# Mutating a minibinder against a Paenarthrobacter peroxiredoxin

The target was a peroxiredoxin family protein from Paenarthrobacter.

Target sequence: MIALDTTLPALDVNDASGNTLNLKDFAGQSSVLIYFMRTSTCQVCVNHVRDLGKHKAELDAHGITVLVAIPEGAEAVAKWQAKSGSPFIGISAPSGSTHAEFGLNKKIFGSMQETGVVLADASGRVRYTRSAVIATGAYNWEELYSAMKEHLPLAA

Starting binder: NNEYLARKLAAPVREIVRALRRGDEARVRRIVRREMREIGENEAALEFFMRKMLEALRRFPGRERARYERTFRRIFAEVFDEVFQ

This is the structural model for those sequences.
């Protein structure tokens, strides 16, 4: 898993419309929360993203841009974005893997993609991480919210 | 511990290998589902299960072994999603 106090990688990702975002460009602009799905259709992951959606007011109050990383690529991002009803931005890497760039590896001899959460402050510095092979362990709102309060000032 | 898991998994692993050789994916899925439900959310035990399967399949020649590994890995992942959702 990516280490605390490191900066977000200079990684190009695409959203569901094919627009390119570079993760480094959030530095100086906003804090970033990335939820890493195991697959775009993993029900536990879908439920976690839905739970994040229930906390959108708190996320907005702390000036956080939320990204949902989809490991299967552009077609999967487009399908996920269209179907999910999520207020968050689905992303994928055009080549390689967003998950691998954040140290989320395939486990159980390559059979299971690790999932997790990364929170970076507005300077681009990683302040919170959580990861798991079993997706139920990838997300803990109370833990995340505590990190948000500790490291992210309320937006003006 | 690993010794307990090895003894417990010995028969299931043999049954899965036999089912793979017959192309009986329904039986592979049924056995994997049973074992995963019993193991639960224990990553180390799930990894141990995969390791014992890969070890059991090493006795087969290259292309045959690769086919069984692909089939088992696919079923393992599908059942994982089913059991732990």
């Amino acid at each position: 898993m990516i280490a605390l106090d490191t900066t977000l990688p200079a990684l190009d990702v695409n959203d569901a419309s094919g627009n390119t975002l570079n993760l480094k460009d959030f530095a100086g602009q906003s804090s970033v929360l990335i939820y890493f799905m195991r697959t775009s259709t993993c029900q536990v992951c879908v439920n976690h993203v839905r739970d994040l959606g229930k906390h959108k007011a708190e996320l907005d109050a702390h000036g956080i841009t939320v990204l949902v990383a989809i490991p299967e690529g552009a077609e999967a991002v487009a399908k996920w974005q269209a179907k999910s009803g999520s207020p968050f931005i689905g992303i994928s890497a055009p080549s390689g893997s967003t998950h691998a760039e954040f140290g989320l590896n395939k486990k159980i001899f390559g059979s299971m993609q690790e999932t997790g959460v990364v929170l970076a402050d507005a300077s681009g510095r990683v302040r919170y991480t959580r990861s798991a092979v079993i997706a139920t362990g990838a997300y803990n709102w109370e833990e995340l919210y505590s990190a948000m309060k500790e490291h992210l000032p309320l937006a003006a | 511990n690993n010794e307990y898991l090895a003894r417990k998994l010995a028969a299931p692993v043999r049954e899965i290998v036999r089912a793979l050789r017959r192309g009986d994916e329904a039986r592979v899925r049924r056995i994997v589902r049973r074992e995963m439900r019993e193991i639960g959310e224990n990553e180390a035990a799930l990894e141990f299960f995969m390791r014992k399967m890969l070890e059991a399949l090493r006795r087969f020649p290259g292309r045959e072994r690769a086919r069984y590994e692909r089939t088992f890995r696919r079923i393992f992942a599908e059942v994982f999603d089913e059991v732990f959702q």

All structures and binding effects here are computed predictions that only experiments could confirm.

## Round 1: E43A and E47V

The E43A/E47V variant was predicted to associate less readily than the starting design, which remained the baseline. In binder helix 3, Glu43 had rested against target Val133, and Glu47 against target Ile108 and Phe109. The variant could not be placed reliably; perhaps the shorter side chains covered these hydrophobic residues poorly.

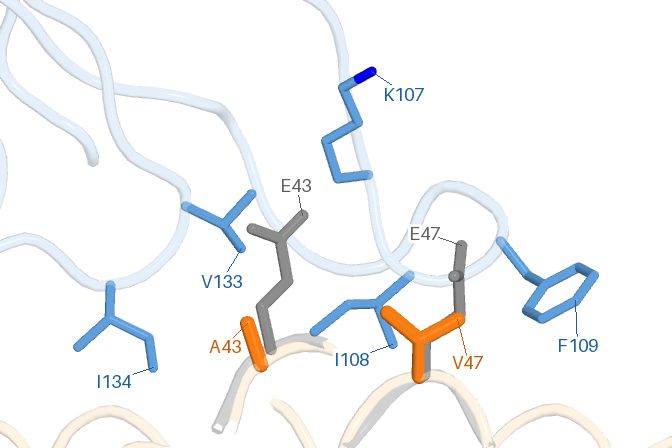
E43A and E47V overlaid on the baseline pose near target Ile108, Phe109 and Val133, with old side chains gray, new ones orange and target residues blue. Each close-up shows one of several predicted models, with close polar atoms joined by dashes; the text follows the consensus of the predictions, so the two can differ.

## Round 2: R51P and F84M

With R51P and F84M, predicted binding deteriorated. Binder Arg51 had contacted target Phe109, while Phe84, in the binder's tail, had grazed target Val44, Ile134 and Thr136. No dependable complex emerged. Proline may have disrupted helix 3, although its effect was not isolated.

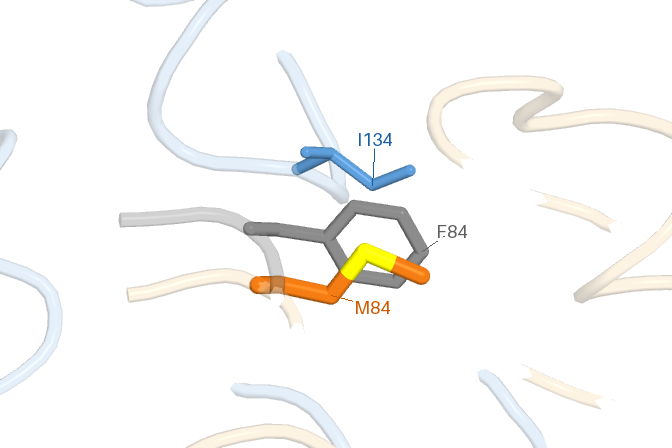
F84M beside target Ile134.

## Round 3: E41I and M50W

Modelled binding was impaired by E41I and M50W. Binder loop residue Glu41 had touched target Ile134 and hydrogen-bonded to Thr136, while Met50 in helix 3 had met target Ile108 and Phe109. The new arrangement was uncertain, but an isoleucine side chain could not supply that hydrogen bond.

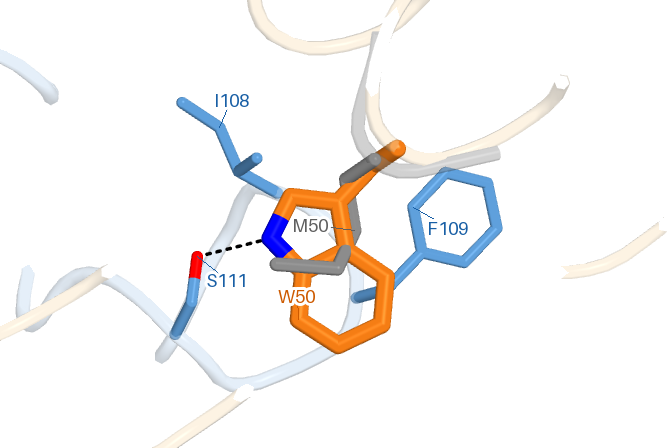
M50W beside target Ile108, Phe109 and Ser111.

## Round 4: E43R and D81F

The E43R/D81F variant was expected to associate less readily, and its position on the target was unresolved. It replaced Glu43, beside target Val133, and the helix 4 residue Asp81, which had formed a salt bridge with target Arg38. Losing that charge pair plausibly contributed.

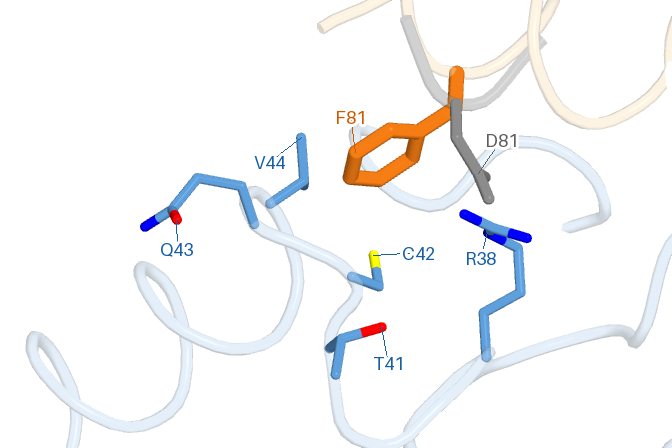
D81F near target Arg38, Thr41 and Cys42.

## Round 5: E41Q and F84E

With E41Q and F84E, predicted binding improved, and both entered the baseline. Gln41 preserved the contacts with target Ile134 and Thr136. Where phenylalanine had only brushed the target, Glu84 formed a salt bridge with Arg38, contacted Val44 and Ala135, and hydrogen-bonded to the backbone of Ala135 and Thr136. These polar partners seemed suited to a carboxylate, though either mutation could have helped.

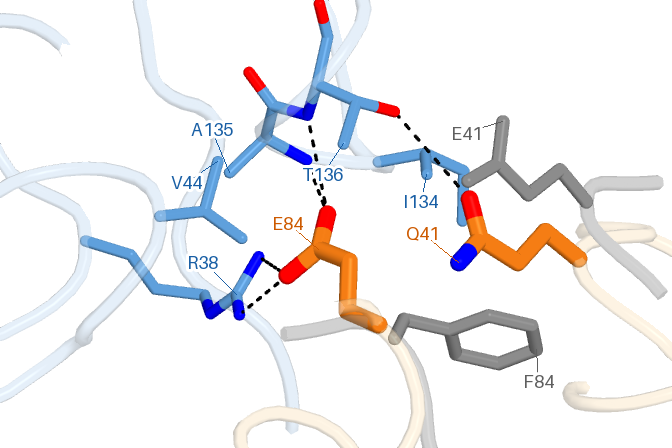
F84E and E41Q with target Arg38, Val44, Ile134, Ala135 and Thr136.

## Round 6: M50F

Computed binding was improved by M50F, which was kept. Phe50 retained methionine's contacts with target Ile108 and Phe109 and also reached Ser111. The ring probably covered this loop more fully, outweighing the loss of binder Arg73's hydrogen bond to Ser111.

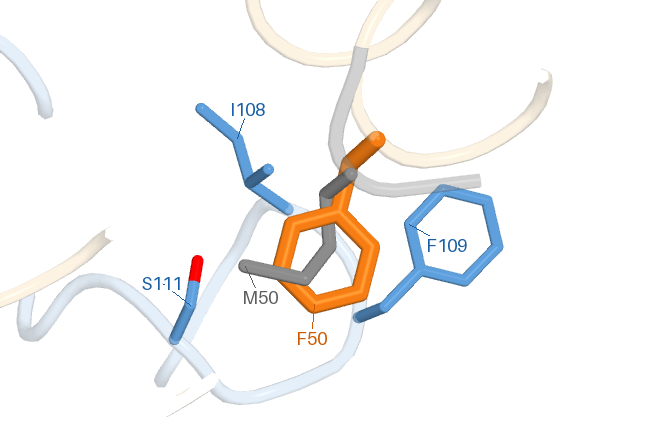
M50F against target Ile108, Phe109 and Ser111.

## Round 7: E43M and E84W

The E43M/E84W variant was predicted to associate far less readily. Met43 kept target Val133 and added Ile108 and Ile134. Trp84, however, touched only target Ile134, giving up the Arg38 salt bridge, Val44 contact and Ala135 hydrogen bond. Binder Gln41 also lost its bond to target Thr136. Added hydrophobic contact apparently could not replace these interactions.

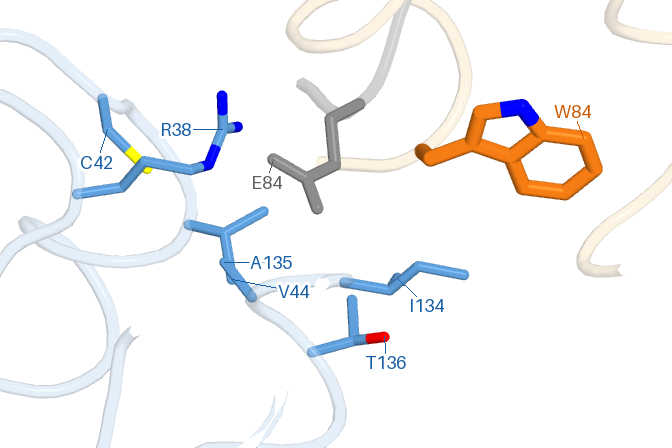
E84W near target Arg38, Val44, Ile134 and Ala135.

## Round 8: F50W and F80M

For F50W with F80M, the result was better predicted binding and a new baseline. Trp50 kept phenylalanine's contacts and added a hydrogen bond to target Ser111. In helix 4, Met80 stayed against target Met112 and Ile134 but no longer leaned on Arg38.

Elsewhere, binder Leu46 reached target Ile108 and binder Asp81 bonded to target Thr39, while binder Gln41 and Phe76 lost contacts. Tryptophan's poorer showing in round 3 may therefore have reflected the accompanying E41I or the earlier background.

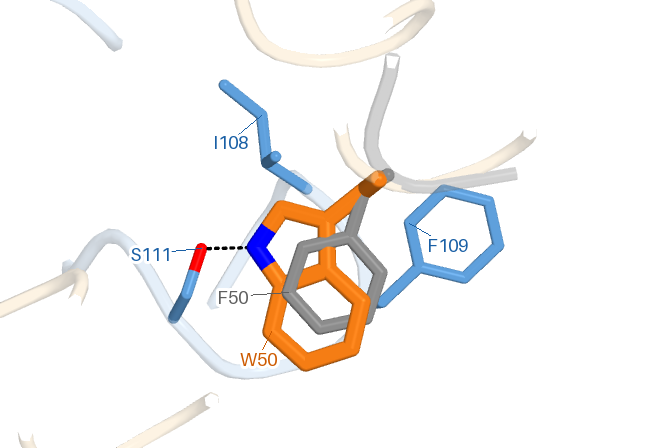
F50W against target Ile108, Phe109 and Ser111.

## Round 9: L46I and F60V

Modelled binding improved under L46I and F60V, and both were carried forward. In helix 3, Ile46 touched target Ile134 as well as Ile108, suggesting that its branching fitted between them. Binder Gln41 regained its bond to target Thr136, although binder Met80 left Ile134. Binder loop position 60 had no lasting target contact before or after, but an indirect contribution remained possible.

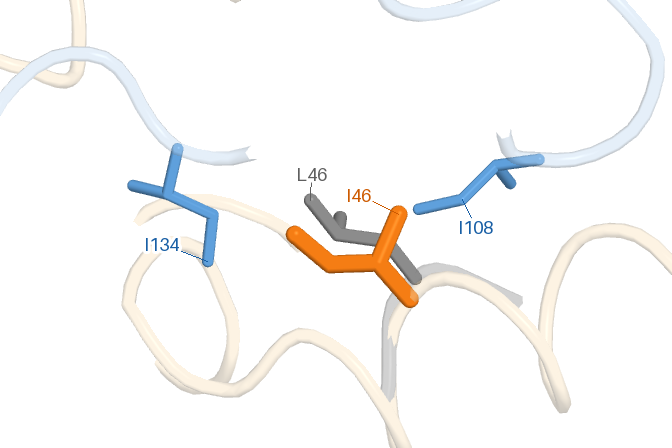
L46I with target Ile108 and Ile134.

## Round 10: R73N and E84Q

The R73N/E84Q variant was expected to associate far less readily, and yielded no trustworthy complex. Arg73 in helix 4 had hydrogen-bonded to the backbone of target Phe109, and Glu84 had paired with target Arg38. Asparagine may have been too short to reach, while neutral glutamine could not form a salt bridge.

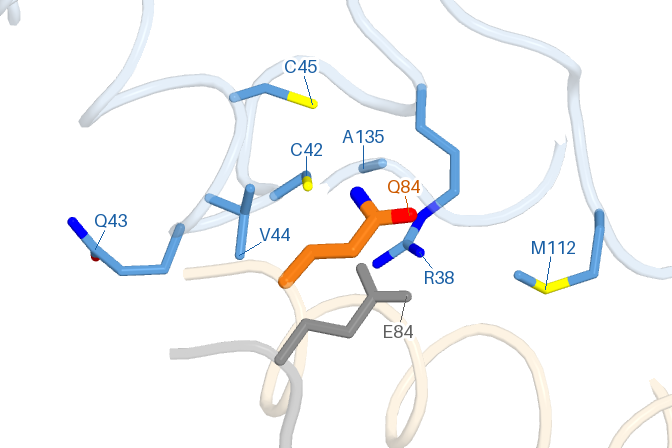
E84Q overlaid on the baseline pose near target Arg38 and Val44.

## Round 11: W50Y

With W50Y alone, predicted binding deteriorated sharply. Tyr50 still touched target Ile108, Phe109 and Ser111, but the Ser111 hydrogen bond disappeared, as did binder Met80's backbone bond to target Arg38. Tyrosine's hydroxyl apparently could not substitute for the shape and donor geometry of the indole ring.

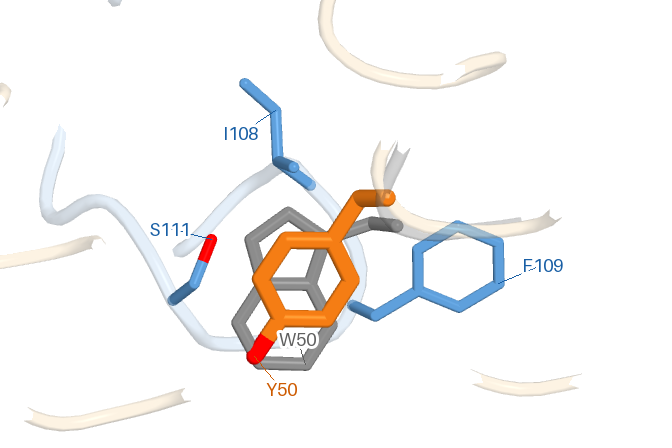
W50Y against target Ile108, Phe109 and Ser111.

## Round 12: F76Y and D81Y

Computed binding was impaired under F76Y and D81Y. Phe76 in helix 4 had lain against target Ser111 and Met112, whereas Tyr76 merely skimmed Met112. Asp81 had engaged target Arg38, Thr39, Thr41, Cys42 and Gln43, whereas Tyr81 only grazed Thr41. Binder Trp50 also lost its hydrogen bond. The bulkier side chains probably fitted poorly.

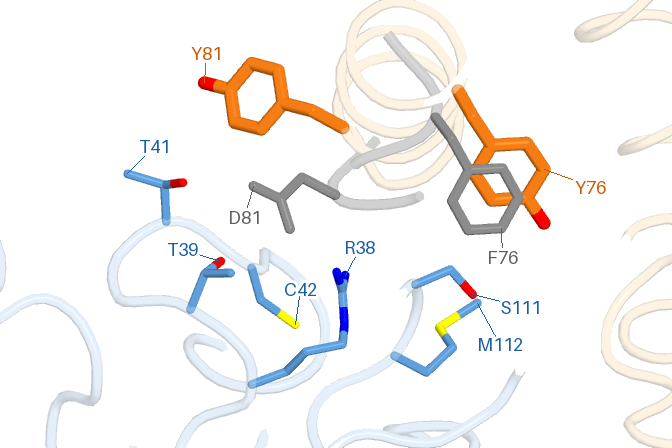
D81Y and F76Y with target Arg38, Thr39, Thr41, Ser111 and Met112.

## Round 13: A45G

The A45G variant was predicted to associate more readily and became the baseline. Neither residue at this helix 3 position made sustained target contact, so direct interactions did not explain the gain. A subtle repositioning may have helped: binder Gln41 regained target Ile134, and binder Val83 and Glu84 formed backbone hydrogen bonds to target Val44 and Asn47, respectively.

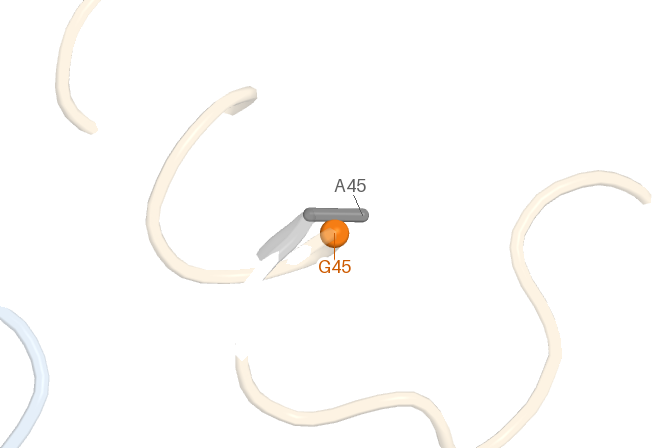
A45G, with no target residue close enough to draw.

## Round 14: I46E and L54I

For I46E with L54I, the result was much weaker predicted binding, without a reliable bound structure. In helix 3, Ile46 had contacted target Ile108, and Leu54 target Phe109. A charge beside this hydrophobic patch was probably costly, and altered branching at position 54 may also have hurt.

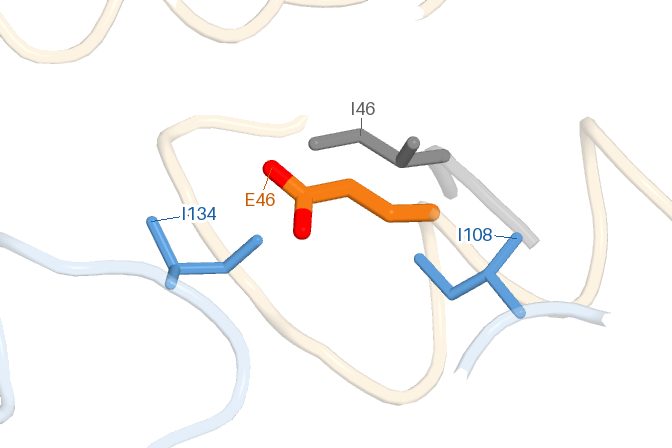
I46E near target Ile108 and Ile134.

## Round 15: E47K and D81E

Modelled binding was greatly impaired by E47K and D81E, leaving the baseline unchanged. Lys47 maintained the contact with target Ile108. Glu81 kept hydrogen bonds to target Thr39 and Thr41 but lost the Arg38 salt bridge, Cys42 contact and Gln43 backbone bond. Binder Glu84 paired with Arg38 instead, and the tail lost its bonds to target Val44 and Asn47. One extra methylene may have disturbed this network, though the charge reversal at position 47 could also have mattered.

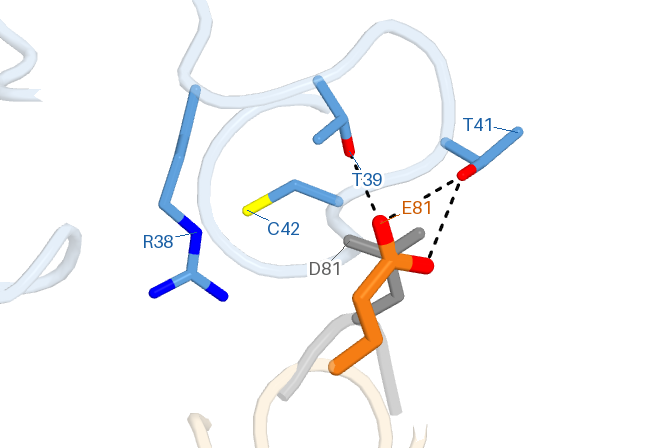
D81E with target Arg38, Thr39, Thr41 and Cys42.

## The final design

The best design came from round 13 and was predicted to bind far better than the start. It carried E41Q, A45G, L46I, M50W, F60V, F80M and F84E.

Final sequence: NNEYLARKLAAPVREIVRALRRGDEARVRRIVRREMREIGQNEAGIEFFWRKMLEALRRVPGRERARYERTFRRIFAEVMDEVEQ

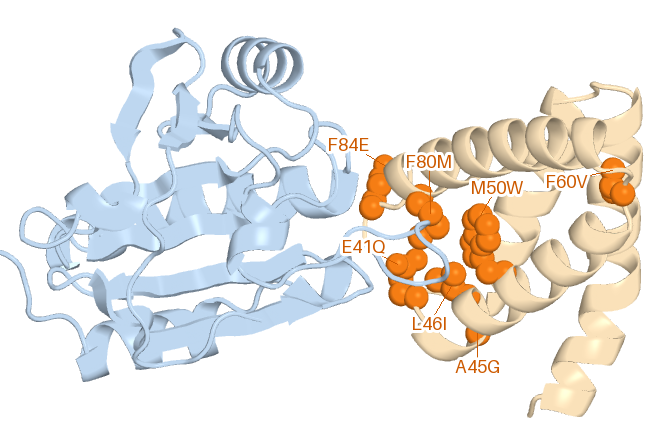
The final complex, with the target pale blue, the binder pale orange and mutated side chains as orange spheres.

## What this target wants from a binder

The predictions favored nonpolar coverage of target Ile108, Phe109 and Met112, supplied by binder Ile46, Trp50, Leu54, Phe76 and Met80, with the long side chains of Glu47 and Arg51 alongside. Tryptophan suited position 50, probably by combining a broad ring with a hydrogen bond to target Ser111. Binder Arg73 bonded to that loop's backbone, while binder Gln41 and Glu43 covered the target's Val133–Ile134 patch.

Around target Arg38 to Asn47, the models favored a short aspartate at binder position 81, glutamate at 84 and backbone hydrogen bonds from the tail. Glycine at 45 seemed to help indirectly.

The predictions clearly disfavored tyrosine in place of Trp50. Paired mutations argued more tentatively against proline in helix 3, charge at 46, shortening Arg73, and replacing Glu43, Asp81 or Glu84.